Nanobody mutants against the hydrogenase maturation factor HypC

The target is bacterial HypC: MCLGIPGRIVKIDDFENEVATVDVCGIRRQINITCIVDPDHPVAACVGDWVLVHVGFAMSRIDEAQAQKTLKILTELGEAQAEMKTIFESTGQALA

The starting nanobody, numbered sequentially along its chain, is: QVQLVESGGGLVQPGGSLRLSCVASGFTDPNIIILAYGWFRQAPGKEREGLSRILEFLGERTSYSDSVKGRFTISRDNAKNTVYLQMNSLKPEDTAVYYCARRETLGGYYSSTLYWGQGTQVTVSS

A model of the two together, with the target as the first chain:
Amino acid sequence: MCLGIPGRIVKIDDFENEVATVDVCGIRRQINITCIVDPDHPVAACVGDWVLVHVGFAMSRIDEAQAQKTLKILTELGEAQAEMKTIFESTGQALA
Amino acid sequence: QVQLVESGGGLVQPGGSLRLSCVASGFTDPNIIILAYGWFRQAPGKEREGLSRILEFLGERTSYSDSVKGRFTISRDNAKNTVYLQMNSLKPEDTAVYYCARRETLGGYYSSTLYWGQGTQVTVSS
């Protein structure tokens, strides 16, 4: 099962290549943010955004209230831990 | 490696229109995901300005800077590997070299890189 997991962008690691660090329930990983960067929402503006993370990408921006609600539901069901590991392990991170 | 070639620039009167084309060519690598195409411009002595973007990943979405919103339209023709910028209601301040760019993934990783065309001159003279 593939779910988008809410996370918050905490810093930009590479402005040119559009790489940011996202915090997902205390776990930080680098992700691609190209899908949420636009001429009217540049890379620097993405710090603090709540996003849905899937397969190493920030898929879309979401508001904080929806993010917190979704995280609470996923945490209560116990599935969020397994899904977060699967999503982050499948994002193209080098296995070495 | 991708090659991007812009065309369609030239001299146009204020209030006129121009359509820029950006043809993408080069080898297809099945491990590369094309994320987006964008149009940028740079006038002498000014910073390069992002104008418009068409997102390829996760379905087509377009976006525009405030300076061109409502006047410029980005579009794509998949059959011709071509991205267009339709520029209407042109003003002298639109005079610049216009660049096409394509953003791709780096070897299947979450990182990406941007490839630039060589540019095409647009001059709007009163």

All structures and binding effects described here are predicted by computation, and none has been measured.

The first mutant carries p.Phe57Arg/p.Ser111Thr. In the starting binder, which serves as the reference, Phe57 of CDR2 rests against target Cys35 and target Phe57, while Ser111 of CDR3 grazes target Asn17, Val19 and Asn32. The mutant is a poorer predicted binder and is set aside. It cannot be placed reliably on the target. A charge may suit this nonpolar patch badly, but the two mutations cannot be judged separately.

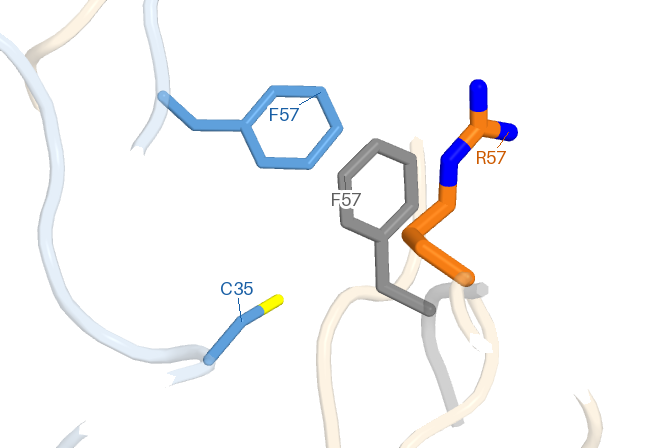
The p.Phe57Arg site, with the old side chain in gray, the new one in orange, and target Cys35 and Phe57 in blue. Here and below, any dashes link polar atoms that lie close in one sampled model; a bond that most other predictions lack is treated as absent in the text.

The pair p.Phe57Leu/p.Ser112Phe replaces the same aromatic ring along with CDR3 Ser112, which hydrogen-bonds to the backbone of target Asn17. It is predicted to diminish binding, so the reference stands. No dependable complex emerges. Reduced packing at position 57 and crowding at 112 are both plausible causes.

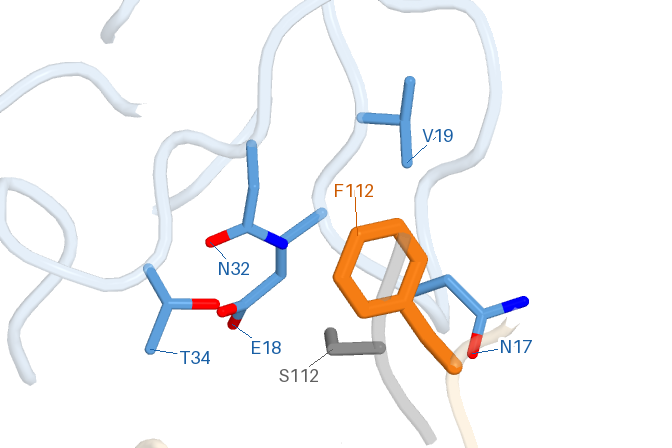
The p.Ser112Phe site with target Asn17, Glu18, Val19, Asn32 and Thr34.

In p.Leu35Trp/p.Ser112Leu, that serine changes together with CDR1 Leu35, which lies against target Thr34 and Phe57. By the model, this mutant is less likely to bind, and it is dropped. Its position on the target is uncertain. Both side chains grow, and either could be too bulky.

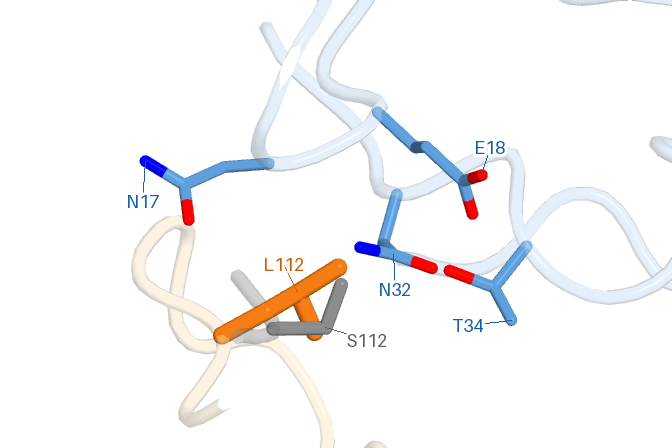
The p.Ser112Leu site with target Asn17, Glu18, Asn32 and Thr34.

The mutation p.Glu56Leu removes a CDR2 carboxylate that has no lasting contact with HypC. It is predicted to boost binding, and the mutant becomes the reference. Leu56 finds no steady partner either, and binder Tyr110 loses its packing against target Gly56, so contacts do not explain the gain. Shedding a negative charge may help against a site rich in acidic residues.

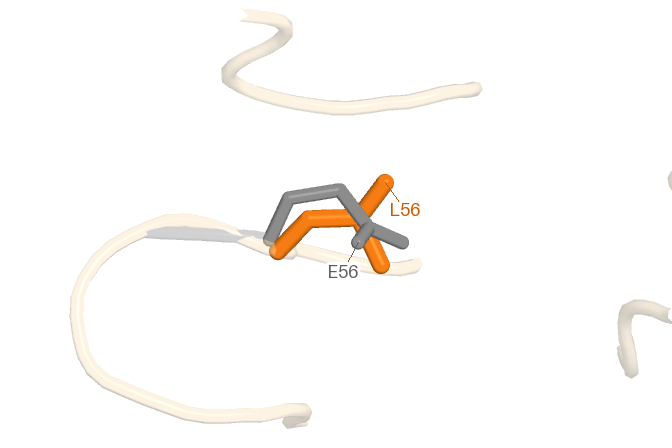
The p.Glu56Leu site, with no target residue near enough to draw.

In CDR3, p.Tyr110Ile replaces a ring that now lies against target Val19, Gln30 and Ile31 and hydrogen-bonds to Gln30. The result is a better predicted binder, which is carried forward. Ile110 still packs against Gln30 and Ile31, and its backbone forms a hydrogen bond to target Asn32. Elsewhere, binder Arg53 gains one to the backbone of target Cys35. The compact, branched side chain may let the loop's main chain settle closer to the target strand.

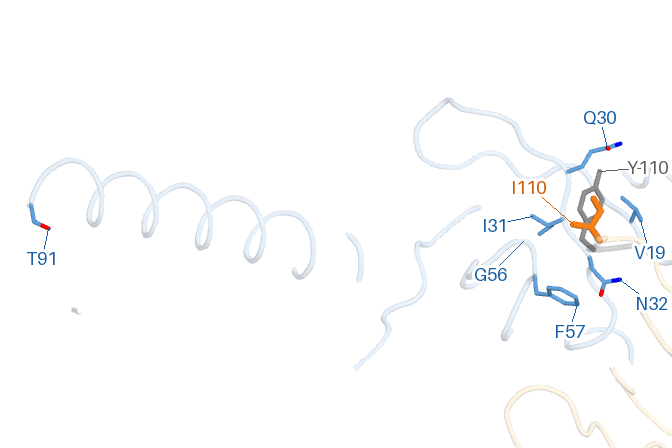
The p.Tyr110Ile site with target residues including Val19, Gln30, Ile31 and Asn32.

Next, p.Arg61Trp alters a CDR2 arginine that hydrogen-bonds to the backbone of target Cys35 and forms a salt bridge with target Asp38. The model finds this mutant far less likely to bind, and the arginine stays. No trustworthy arrangement of the two proteins is found. A neutral, rigid indole cannot replace the charge pairing, which probably contributes to the loss.

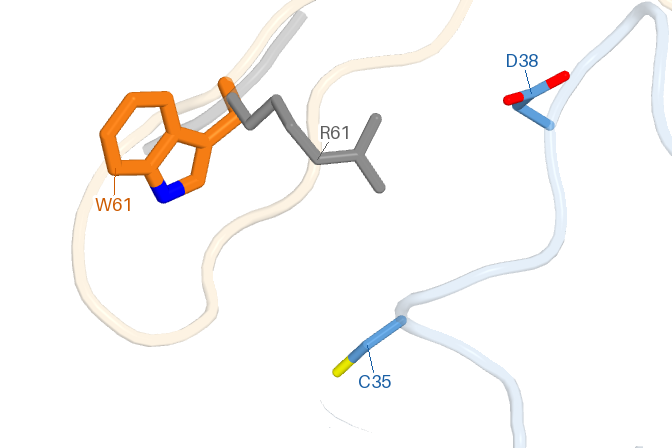
The p.Arg61Trp site with target Cys35 and Asp38.

In CDR1, p.Asp29Ser changes a residue with no stable partner on the target. Predicted binding is about the same, and the reference is retained. Ser29 is equally unengaged, suggesting that removing a negative charge does not help at every position.

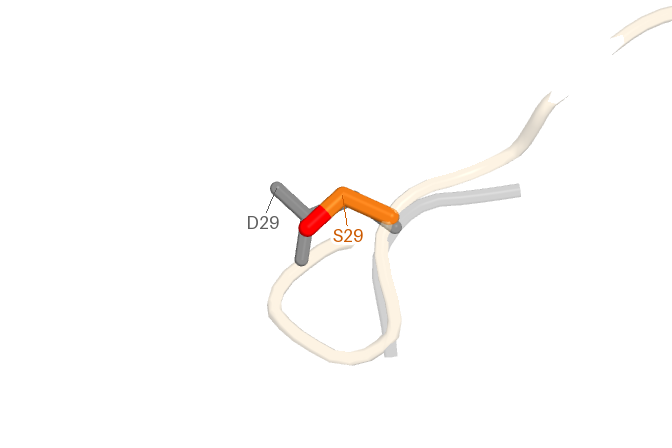
The p.Asp29Ser site, with the old binder laid onto the new pose and no target residue close enough to show.

The CDR3 pair p.Gly107Arg/p.Tyr109His replaces a glycine without steady target contact and a tyrosine that only brushes target Phe57. This mutant is more likely to bind, by the model, and takes over as the reference. Arg107 has no regular partner, and His109 remains marginal. However, binder Phe57 now reaches target Met59, and binder Ser112 adds a hydrogen bond to target Asn32. A subtly reshaped loop or a more favorable overall charge could be responsible, though this comparison cannot apportion the credit.

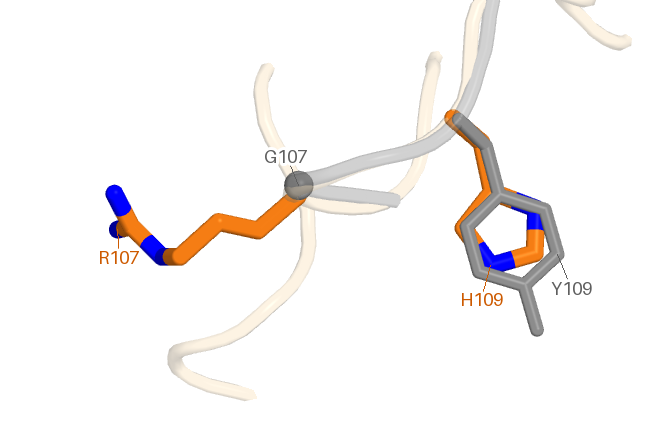
The p.Gly107Arg/p.Tyr109His sites, with no target residue within drawing range.

With p.Leu35Gln, an amide replaces the CDR1 leucine that sits against target Thr34 and Phe57. The change is predicted to diminish binding and is not kept. Gln35 still touches Thr34 and hydrogen-bonds to target Asn32, but target Phe57 loses its packing with both this position and binder Phe57. The bonds from binder Arg53 to target Cys35 and from binder Ser112 to target Asn32 also disappear. A new polar contact apparently cannot repay the disruption of a hydrophobic cluster.

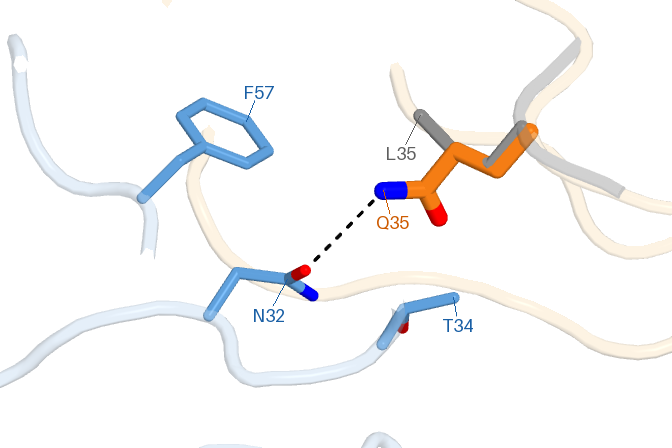
The p.Leu35Gln site with target Asn32, Thr34 and Phe57.

The mutation p.Arg103Tyr affects a CDR3 arginine that packs against target Glu18 and Thr34, forms a salt bridge with Glu18 and hydrogen-bonds to the backbone of target Glu16. A poorer predicted binder results, leaving the reference in place. Tyrosine preserves the packing but neither polar interaction. Binder Arg53 gains packing against target Val37 while losing its links to Cys35 and Asp38, and binder Phe57 parts from target Met59. Bulk alone seems insufficient beside these glutamates.

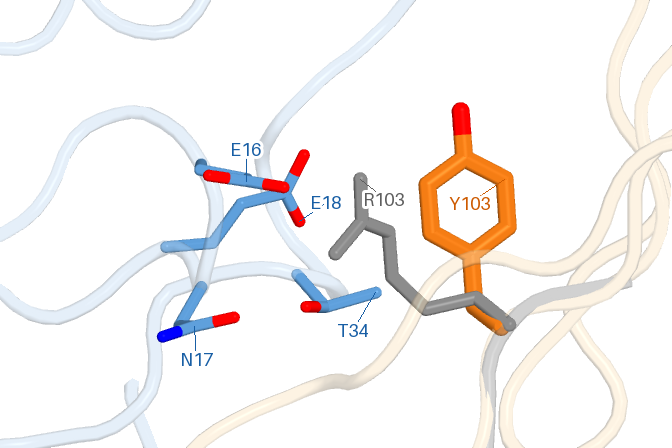
The p.Arg103Tyr site with target Glu16, Asn17, Glu18 and Thr34.

In p.Ser112Gln, a longer polar side chain replaces the CDR3 serine, which bonds to the backbone of target Asn17 through both main chain and hydroxyl, and also to target Asn32 and Thr34. The mutation is predicted to diminish binding sharply and is rejected. Gln112 lies against Asn17 and bonds to its backbone and to Thr34, but the main-chain pairing and the Asn32 bond are gone. Binder Arg53, Phe57 and Arg103 lose contacts with target Cys35, Met59 and Thr34, respectively. The extra length probably pushes the surfaces apart.

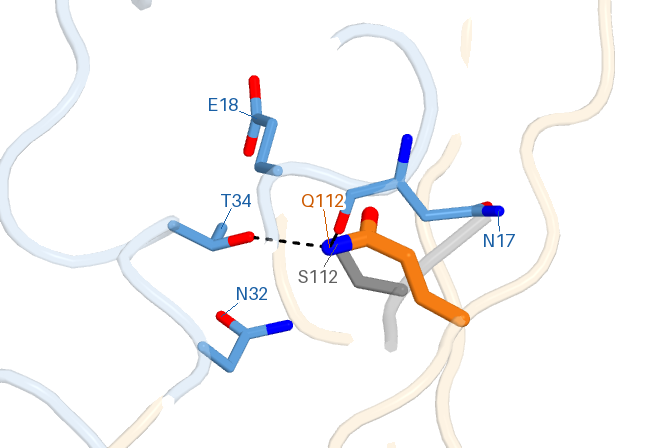
The p.Ser112Gln site with target Asn17, Glu18, Asn32 and Thr34.

The mutant p.Ser112His puts an imidazole into the same network around target Asn17, Asn32 and Thr34. It is a far poorer predicted binder, so serine remains. The model settles on no convincing complex. Every replacement tried here, alone or paired, is larger than serine, which points to a shortage of room whatever the polarity.

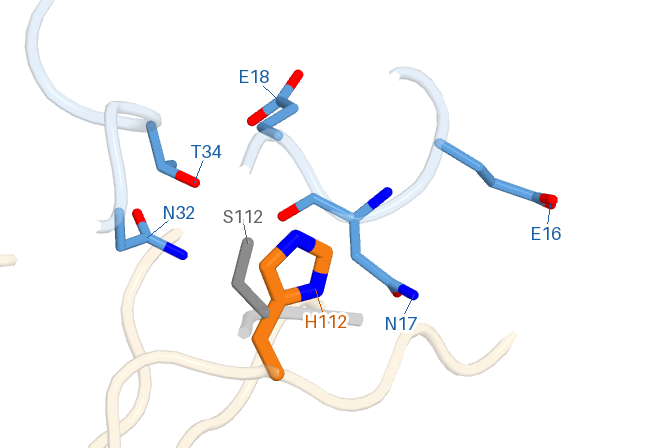
The p.Ser112His site with target Glu16, Asn17, Glu18, Asn32 and Thr34.

In CDR2, p.Arg53Phe replaces an arginine that hydrogen-bonds to the backbones of target Thr34, Cys35 and Val37 and pairs with the charge of target Asp38. By the model, binding becomes much less likely, and the mutant is discarded. Its placement is too uncertain to assign contacts. Phenylalanine offers neither hydrogen-bond donors nor positive charge, both of which this short helix and the adjoining loop appear to favor.

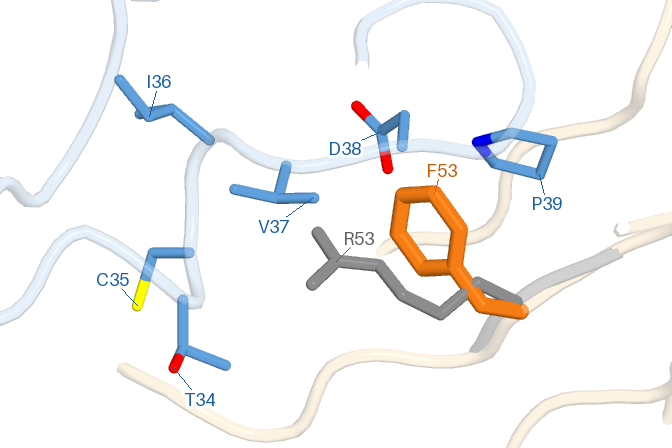
The p.Arg53Phe mutant laid onto the earlier design's pose, with target Thr34 through Pro39.

The CDR3 pair p.Arg103Asn/p.Thr113His changes the arginine that engages target Glu16, Glu18 and Thr34, plus a threonine that skims target Asn17. This is a much poorer predicted binder and goes no further. Asn103 keeps only the Thr34 packing, while His113 hydrogen-bonds to Asn17. Binder Arg53 loses its bond to target Cys35, as does binder Ser112 to target Asn32. Loss of the Glu18 salt bridge fits both mutants at position 103, although His113 may share the blame here.

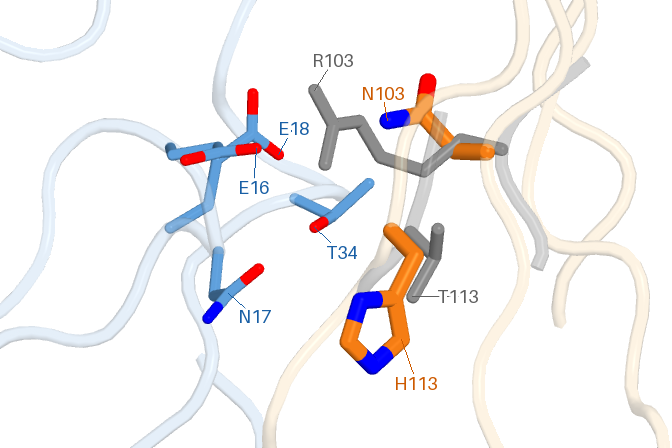
The p.Arg103Asn/p.Thr113His sites with target Glu16, Asn17, Glu18 and Thr34.

The mutation p.Leu58Gly removes a CDR2 side chain that leans on target Met59. It is predicted to boost binding and joins the reference. Gly58 scarcely reaches Met59, and no new contact accounts for the improvement. Glycine may allow the loop a more relaxed backbone conformation.

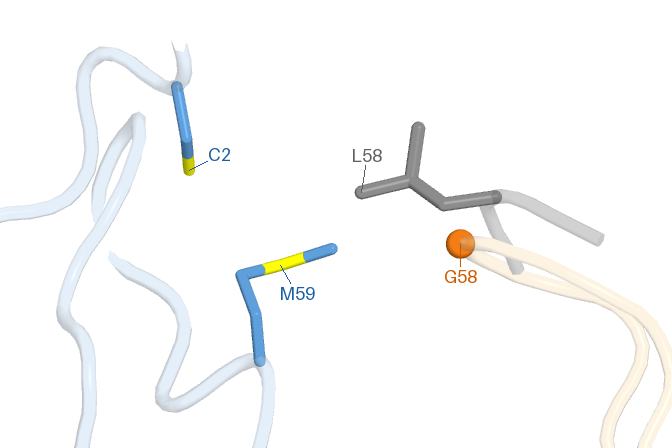
The p.Leu58Gly site with target Cys2 and Met59.

The reversion p.His109Tyr acts where the CDR3 histidine lightly touches target Phe57. The mutant is about as likely to bind, by the model, so His109 stays. Tyrosine makes the same glancing contact. This suggests that Arg107 supplied the earlier paired gain, although the background now includes Gly58.

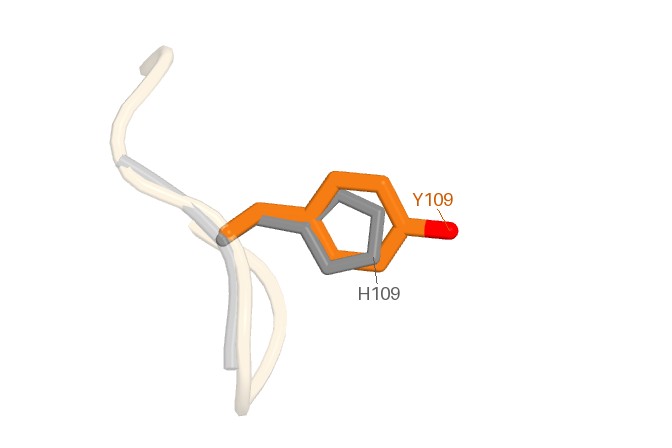
The p.His109Tyr site, with no target residue near enough to appear.

With p.Leu55Trp, a large ring replaces the CDR2 leucine resting on target Cys35. The mutation is predicted to diminish binding greatly, and the reference holds. Trp55 packs against target Cys35 and Asp38 and bonds to the backbone of Thr34. Binder Asp66 and Ser111 gain hydrogen bonds to target Asp40 and Asn17, respectively. Binder Arg53, however, gives up target Thr34, Cys35 and Asp38 for a salt bridge with Glu18. The indole seems to displace this arginine, at a cost the new contacts do not cover.

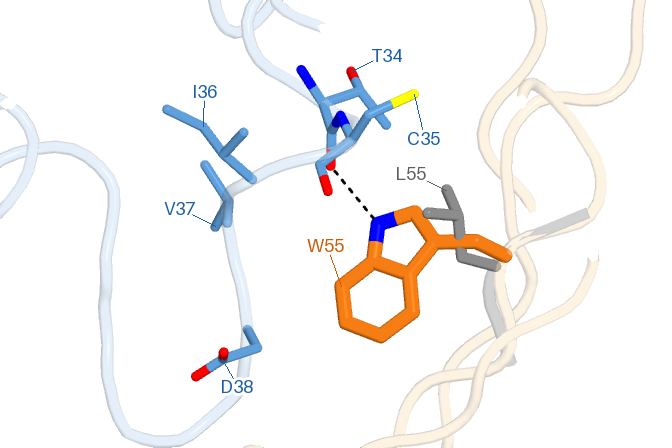
The p.Leu55Trp site with target Thr34 through Asp38.

The mutation p.Asp29Ser recurs on the current reference, where the CDR1 aspartate still lacks a steady target contact. Predicted binding is again essentially unchanged, and the mutation is left out. Serine forms no lasting contact, consistent with a position outside the interface.

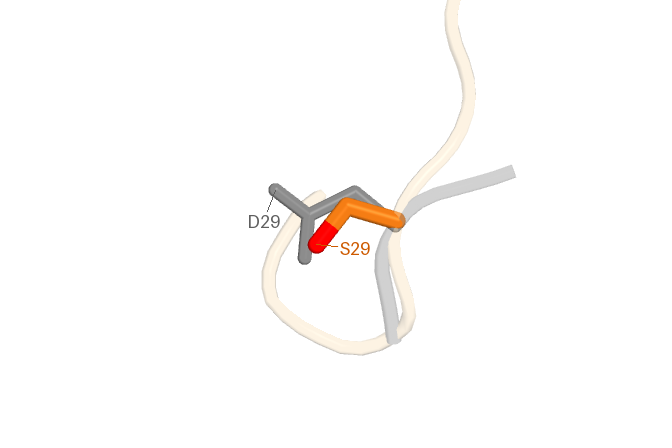
The p.Asp29Ser site, with no target residue close enough to draw.

The best design overall carries p.Glu56Leu/p.Leu58Gly/p.Gly107Arg/p.Tyr109His/p.Tyr110Ile. It is a far better predicted binder than the start, and its interface is modelled with confidence.

Its sequence is: QVQLVESGGGLVQPGGSLRLSCVASGFTDPNIIILAYGWFRQAPGKEREGLSRILLFGGERTSYSDSVKGRFTISRDNAKNTVYLQMNSLKPEDTAVYYCARRETLRGHISSTLYWGQGTQVTVSS

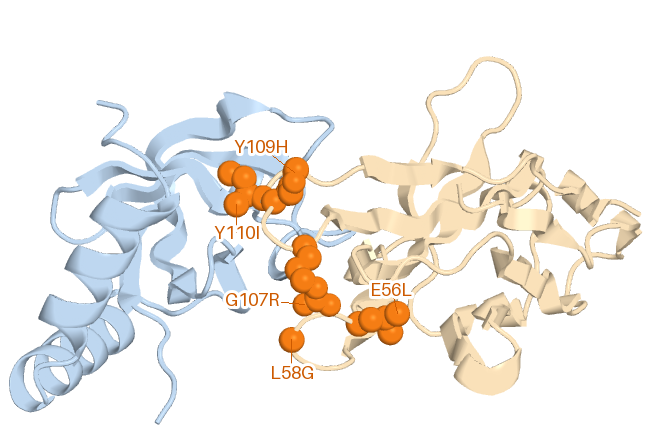
The whole final complex, with HypC in pale blue, the binder in pale orange and side chains that differ from the start as orange spheres.

Against HypC, the predictions favor arginines at binder positions 53, 61 and 103, where they combine salt bridges to target Asp38 or Glu18 with hydrogen bonds to the target backbone. Framework Ser63 and Lys69 also engage target Asp38 and Asp40, respectively, though neither is tested by mutation. Binder Leu35, Leu55 and Phe57 provide nonpolar cover for target Thr34, Cys35, Phe57 and Met59. In CDR3, the model prefers a compact isoleucine at 110 and a small, hydrogen-bonding serine at 112.

The predictions argue against aromatic replacements for those arginines, a polar amide at 35, and added bulk at 55 or 112, even when new contacts form. They favor keeping this core intact and adjusting its margins, with leucine in place of glutamate at 56, glycine at 58 and probably arginine at 107.